# A nanobody against the chaperone NapD

NapD is a small chaperone that assists the maturation of periplasmic nitrate reductase. The protein used here comes from Alphaproteobacteria, and the sequence may represent a single domain. Its site is made almost entirely of β-strands, which offer a mixture of aliphatic, aromatic and charged side chains.

Every structure below is a model, and every change in binding is a prediction rather than a measurement.

Target sequence: MNSSVHIASLVVQCRPEKLGQVQTAIAAEPGTEIHAADPAGKLVVVVETATEGAITDLSFRLGHTDGVLSCNLVYHAVDDGEAAPFQGSSA

Starting nanobody (VHH): QVQLQESGGGLVQAGGSLRLSCKASGITLSRAIVTWYRQAPGKERELVALIIAGWGGSTVDSVKGRFTISRDNVQNTVYLEMNNLKPEDTAVYYCNALDQRRAEDYWGQGTQVTVSS

Backbone model:
């Protein structure tokens, strides 16, 4: 069984008066969570996807959302089942 | 187990300074998103500052120029330096660390900052 998953962090800057609308749009996206948001319109969004392409598509959609000024990918990793970091005993 | 411990709070006169620390074990803060929040009595918790590995730190407008966030990778500690403190800065300050590899976050138990006029 393949347990690969893509995890990404996005920083979204939006116009402050549109913050609520942008939060709603992000919350509607599959696999997203708004980790932090401030009243000036900066949001930190964490997303889990099955593919790298889904992250690219999300970034494009968020970047074209009304009120969004920028959408920047600041972290991306593939988690393929933790084969390297911790094994426990000799299994 | 991941643990975050805030320290450095206390009672200070208006115009004074404090440095808060968020020391971590079980998580490497140089690869995390670390956020400082504060919560005053009767108010919602609010974001104050954040620092992201590879991207840098920022503070919200209400504290810009007075507060600075920084990271010491050797000590696995994130700092919030607070200058020119005002009574409205009185709150419990919490650090939060998001493990970007697992999309899991952790909270400290908070440190009280009280600014007297």
């Amino acid at each position: 069984m393949n347990s690969s998953v893509h995890i990404a962090s996005l920083v979204v800057q939006c116009r402050p008066e549109k913050l609520g609308q942008v939060q709603t749009a992000i919350a509607a996206e599959p696999g997203t969570e708004i980790h932090a948001a401030d009243p000036a319109g900066k949001l930190v969004v964490v997303v889990e996807t099955a593919t790298e392409g889904a992250i690219t598509d999300l970034s494009f959609r968020l970047g074209h959302t009304d009120g969004v000024l920028s959408c920047n990918l600041v972290y991306h990793a593939v988690d393929d089942g933790e084969a390297a970091p911790f094994q426990g005993s000799s299994a | 187990q991941v643990q975050l411990q805030e320290s450095g709070g206390g009672l200070v006169q208006a115009g004074g300074s404090l440095r808060l620390s968020c020391k971590a074990s079980g998580i490497t803060l140089s690869r995390a998103i670390v956020t400082w929040y504060r919560q005053a009595p009767g108010k919602e918790r609010e974001l104050v500052a954040l620092i992201i590995a590879g991207w840098g730190g920022s503070t919200v407008d209400s504290v810009k120029g007075r507060f600075t966030i920084s990271r010491d990778n050797v000590q696995n500690t994130v700092y919030l330096e607070m200058n020119n403190l005002k009574p409205e800065d009185t709150a419990v300050y919490y650090c939060n660390a998001l493990d970007q590899r697992r999309a899991e976050d952790y909270w400290g138990q908070g440190t009280q900052v009280t600014v007297s006029s």

Numbering runs sequentially along each chain and follows no antibody scheme. All replacements are made in the nanobody, and each round is compared with the incumbent, the best design up to that point.

## Round 1: I33V

I33, in CDR1, lies at the edge of contact with NapD's S9, H35 and V44. With valine in its place, the predicted effect is negative. The variant cannot be placed reliably on the target, which suggests that even one carbon at this loosely engaged position matters.

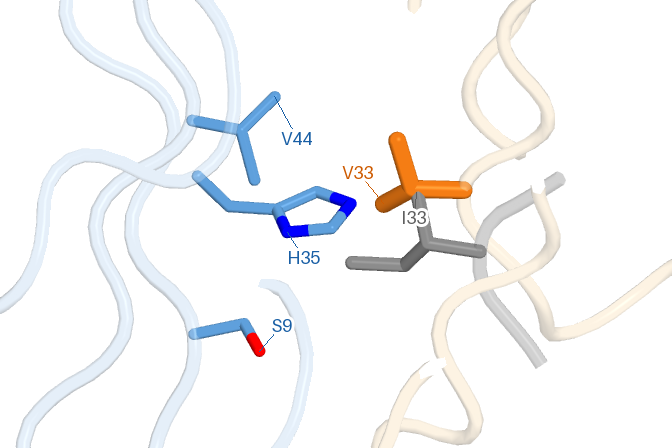
I33V near NapD's S9, H35 and V44, with the old side chain in gray, the new one in orange and target residues in blue. The close-ups each come from a single predicted structure, whose polar contacts are dashed; a bond that most other predictions lack is treated as absent in the text.

## Round 2: I33M

The same isoleucine, grazing the same target residues, becomes methionine. The modelled interaction gets weaker, and again the binding geometry is uncertain. Methionine is hydrophobic but unbranched and flexible, so it may fill the space less precisely.

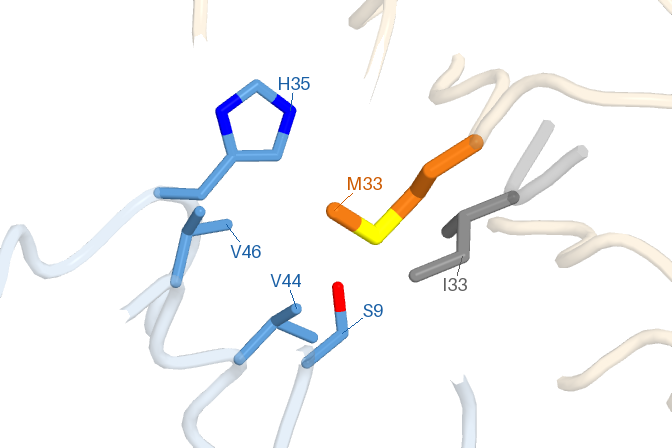
I33M with target residues S9, H35, V44 and V46.

## Round 3: S58F

In CDR2, S58 forms a hydrogen bond with NapD's K42. Phenylalanine here is favored by the calculation, and S58F enters the incumbent.

The ring rests against K42, while the nanobody's I33 gains contact with target H35 and its L50 with target V44. Lysine has a long hydrocarbon stem beneath its charge, and covering that stem is probably worth more than an exposed hydrogen bond.

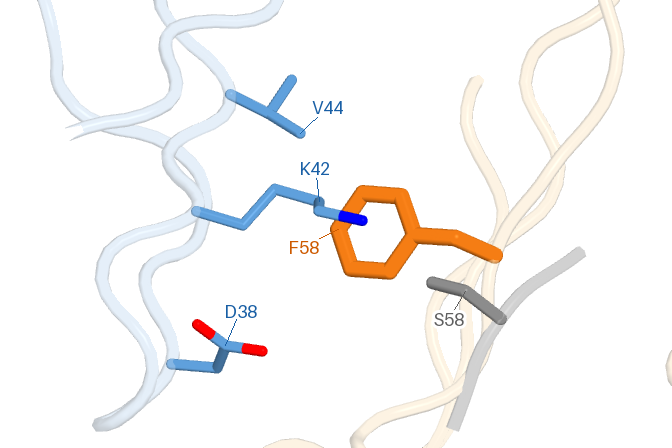
S58F beside NapD's D38, K42 and V44.

## Round 4: L50I

L50, also in CDR2, now leans on target V44 and is exchanged for isoleucine. Predicted affinity is higher, so L50I is carried forward with S58F. The partner is still V44, and the contacts alone do not explain the gain. Isoleucine's β-branch may suit the local backbone better.

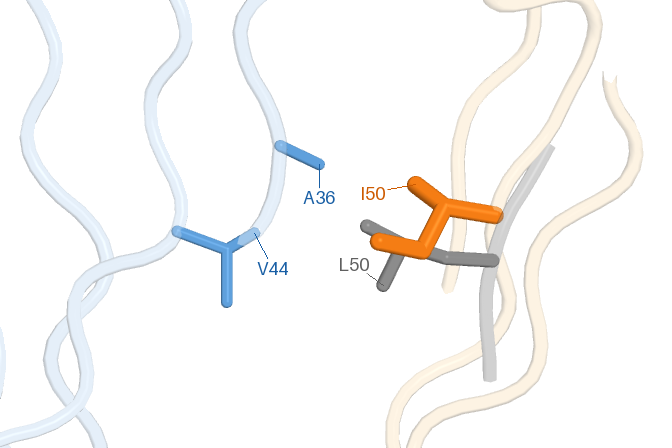
L50I with A36 and V44 of the target.

## Round 5: I50K

Lysine replaces the isoleucine that sits against NapD's V44. The predicted effect is strongly negative, and no dependable model of the complex emerges. A likely cause is the cost of bringing a charge onto a nonpolar patch.

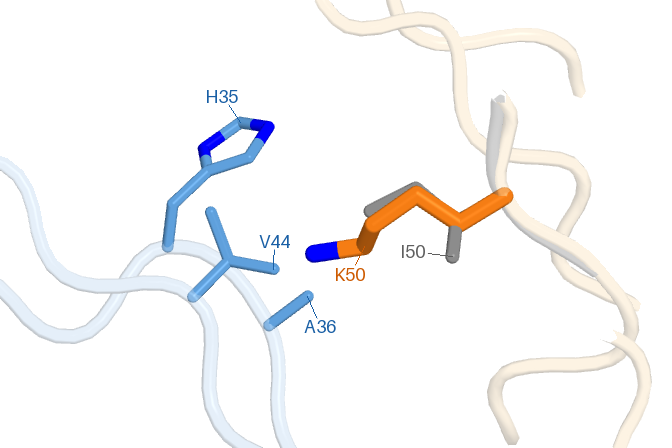
I50K, overlaid on the incumbent's pose, with target H35, A36 and V44.

## Round 6: F58R/L98M/D105Y

F58 covers target D38 and K42, while L98 and D105 in CDR3 both lie against target H35. When all three change, the modelled interaction gets much weaker and the nanobody's placement becomes doubtful. Arginine could pair with D38 but could also repel K42, and the other replacements reshape the surroundings of H35. The loss cannot be assigned to any one of them.

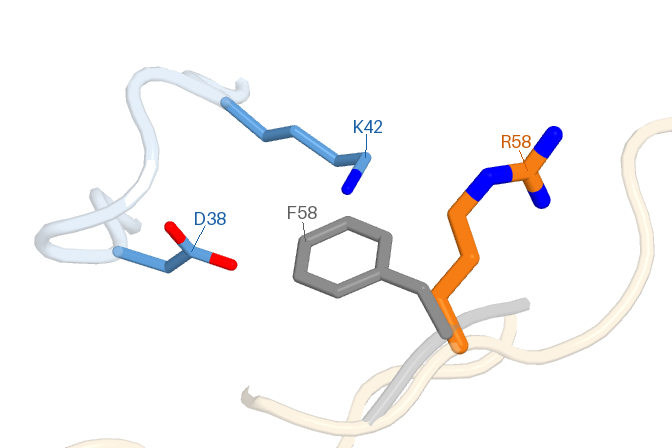
F58R, overlaid on the incumbent's pose, with NapD's D38 and K42.

## Round 7: T35H/I50W/R101L

The nanobody's T35 (CDR1) only brushes NapD's H35, its I50 meets target V44, and its R101 (CDR3) lies along target Y75. This combination is heavily disfavored by the calculation, which finds no convincing arrangement for the pair. The new rings at 35 and 50 may crowd the interface, although the loss of the arginine could also contribute.

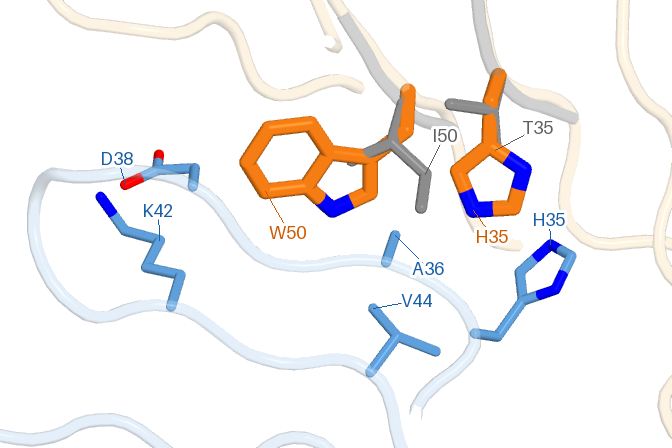
I50W and T35H, overlaid on the incumbent's pose, with target H35, A36, D38, K42 and V44.

## Round 8: F58N

The phenylalanine over NapD's D38 and K42 becomes asparagine. Predicted affinity is far lower, with no trustworthy pose. An amide could in principle hydrogen-bond to either residue, but as with the original serine, a small polar group seems a poor substitute for a broad ring.

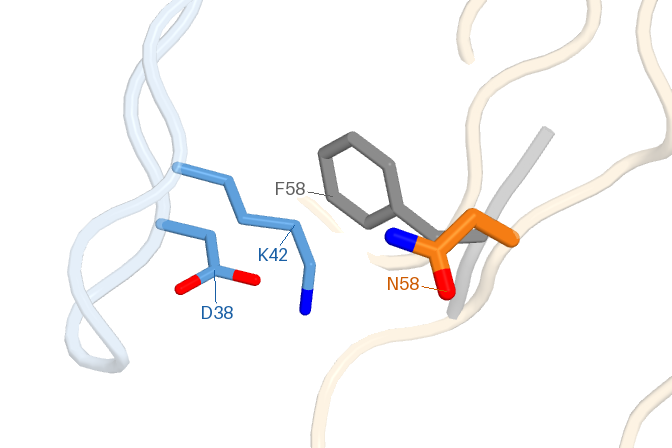
F58N, overlaid on the incumbent's pose, with target D38 and K42.

## Round 9: W55R

W55 in CDR2 lies across target V11 and V74. Arginine makes the modelled interaction much weaker and leaves the docking unresolved. Although it is also large, it presumably cannot give these valines the nonpolar cover of an indole.

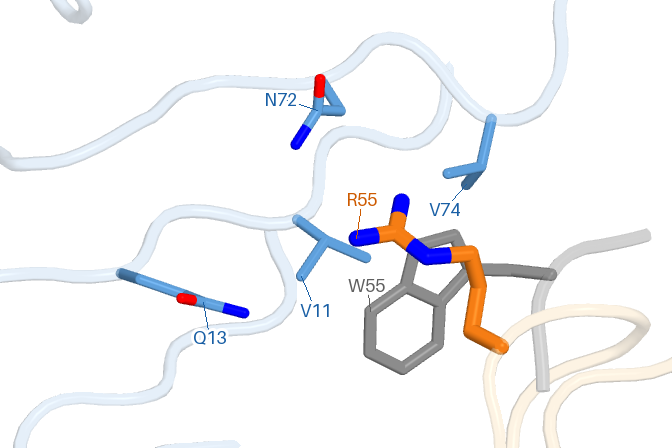
W55R near NapD's V11, Q13, N72 and V74.

## Round 10: W55L

Leucine now takes the tryptophan's place over target V11 and V74. The predicted effect is sharply negative, and the pose is again unreliable. Hydrophobicity alone appears insufficient: spanning both valines probably takes a wide, flat side chain.

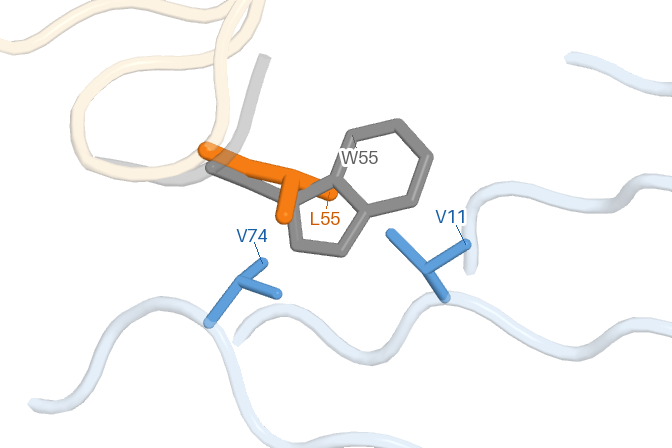
W55L with target V11 and V74.

## Round 11: I33A

I33, in light contact with NapD's S9, H35 and V44, is cut back to alanine. Predicted affinity is much lower, and the model settles on no credible complex. Such slight contacts hardly explain so large a loss. The isoleucine may also support neighboring nanobody side chains.

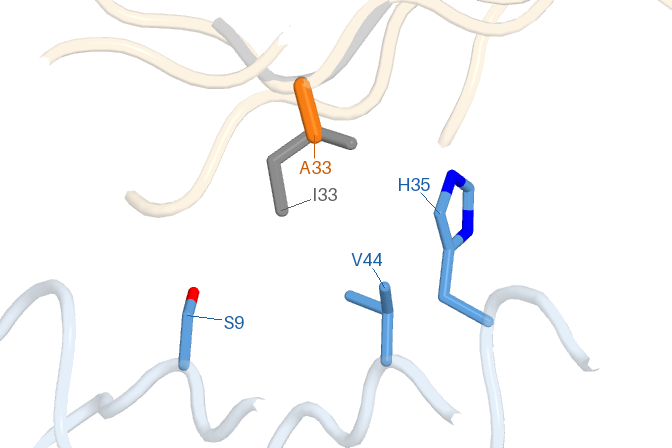
I33A, overlaid on the incumbent's pose, with target S9, H35 and V44.

## Round 12: L98V

L98 presses against target H35 and is shortened to valine. The calculation strongly disfavors the change. Valine still reaches H35, and the nanobody's T35 even gains a hydrogen bond to that histidine, so the contacts do not account for the result. The shorter side chain may leave the packing looser.

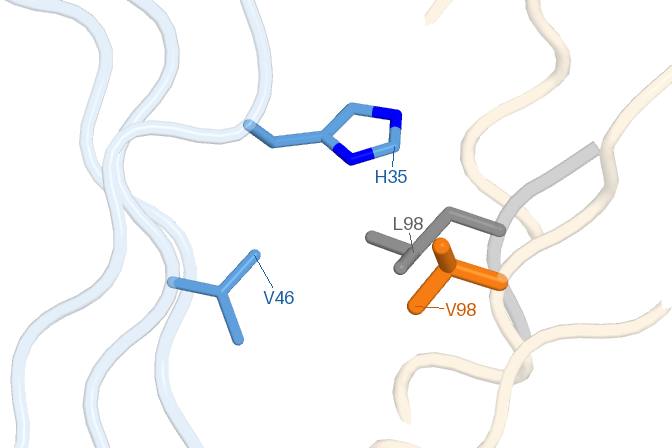
L98V beside NapD's H35 and V46.

## Round 13: I33M/N96F/L98F

These replacements surround target H35, which I33 grazes along with S9 and V44, N96 in CDR3 holds by a hydrogen bond, and L98 contacts directly. The modelled interaction gets weaker.

M33 now meets target V44 and F98 spans H35 and V46, but F96 has no lasting partner. The nanobody's F58 also reaches V44, and its framework residue L47 shifts from target D38 to A36. The added packing may fail to repay the lost hydrogen bond, though the three effects cannot be separated.

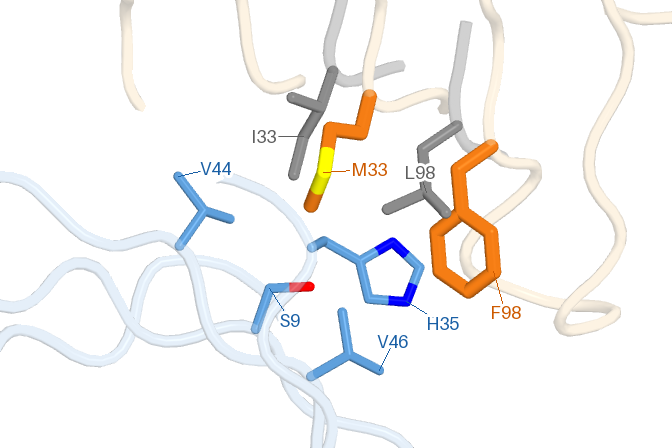
I33M and L98F with target S9, H35, V44 and V46.

## Round 14: A103E

A103 in CDR3 sits just within reach of NapD's I7 and V46. With glutamate, predicted affinity is lower. The new side chain lies against target E48, and repulsion between the carboxylates probably outweighs a contact gained between the nanobody's F58 and target V44.

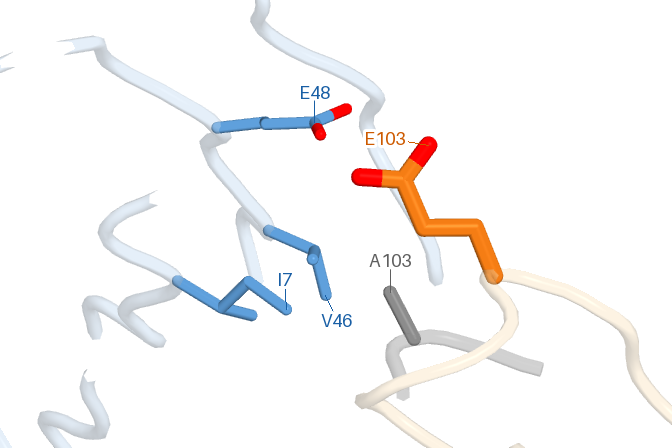
A103E near NapD's I7, V46 and E48.

## Round 15: L98T

The leucine against target H35 becomes threonine. The predicted effect is strongly negative, and the complex has no well-defined geometry. Threonine shares valine's short, branched shape and adds a hydroxyl, so both results suggest that this position needs more nonpolar reach.

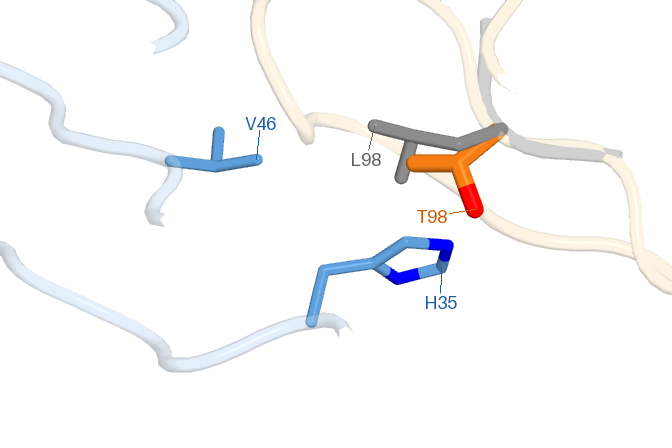
L98T, overlaid on the incumbent's pose, with target H35 and V46.

## Round 16: T35S/F58W/Q100T

The nanobody's T35 skims NapD's H35, and F58 covers target D38 and K42. Q100 in CDR3 hydrogen-bonds to target S9 and rests on Y75. The three replacements together are favored by the calculation and join the incumbent.

W58 keeps the packing on D38 and K42 and adds a hydrogen bond to D38. S35 remains marginal, while T100 retains Y75 but gives up S9. In CDR2, I52 gains target V74 as I50 loses V44. An indole, which combines a ring with a hydrogen-bond donor, plausibly suits this spot, but no variant isolates its contribution.

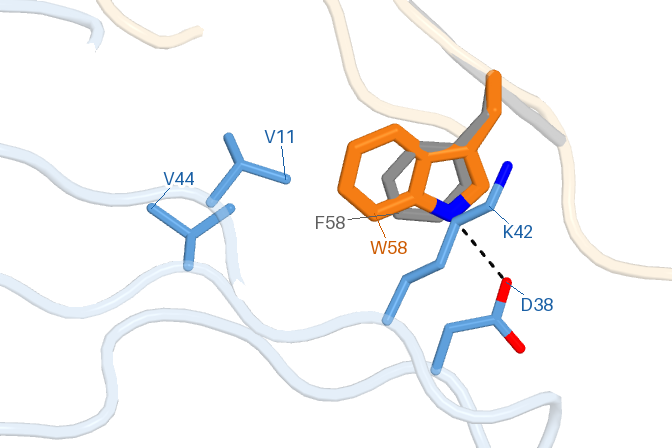
F58W with NapD's V11, D38, K42 and V44.

## Round 17: I33L

I33, still on the fringe of target S9, H35 and V44, is exchanged for its isomer leucine. The modelled interaction gets much weaker, and no pose can be trusted. Since valine, methionine and alanine also lose ground, the position seems to need isoleucine's particular combination of size and branching.

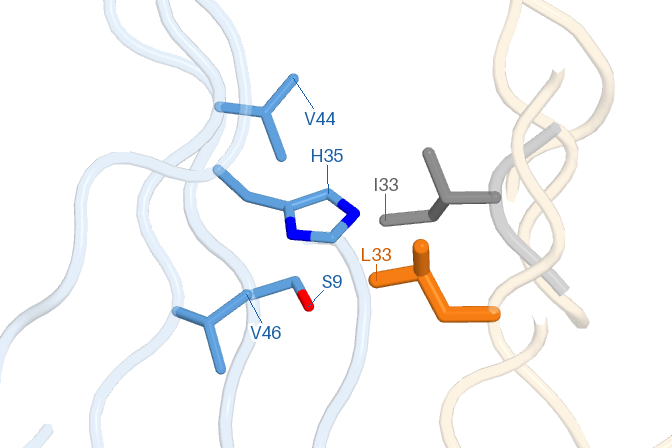
I33L with target S9, H35, V44 and V46.

## The resulting design

The best design is that of round 16, which carries T35S/L50I/S58W/Q100T relative to the start. Its predicted affinity is far higher than the starting nanobody's, and its interface is modelled with confidence.

Final sequence: QVQLQESGGGLVQAGGSLRLSCKASGITLSRAIVSWYRQAPGKERELVAIIIAGWGGWTVDSVKGRFTISRDNVQNTVYLEMNNLKPEDTAVYYCNALDTRRAEDYWGQGTQVTVSS

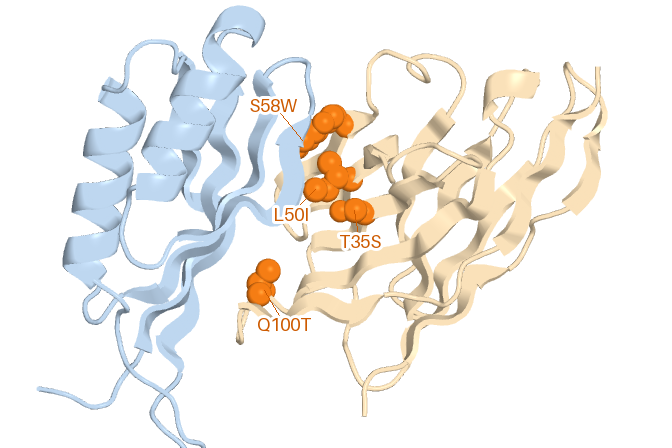
The whole final complex, with NapD in pale blue, the nanobody in pale orange and side chains that differ from the start as orange spheres.

## What NapD wants from a binder

The predictions favor two aromatic anchors in CDR2. Tryptophan at 55 covers target V11 and V74, with I52 alongside. A ring at 58, tryptophan in the best design, covers target D38 and K42, and framework residues L47 and V60 also meet D38.

Around target H35, the preferred design keeps leucine at 98, a hydrogen-bonding asparagine at 96 and aspartate at 105, although the last two are varied only in combinations. The nanobody's T100, R101 and A103 extend the interface to target Y75, A77 and I7, respectively. Isoleucine is the favored residue at both 33 and 50, despite making little direct contact in the final model.

The calculations argue against losing the ring at 55 or 58, shortening 98, replacing I33 even conservatively, putting lysine at 50, or placing an acid at 103 beside NapD's E48.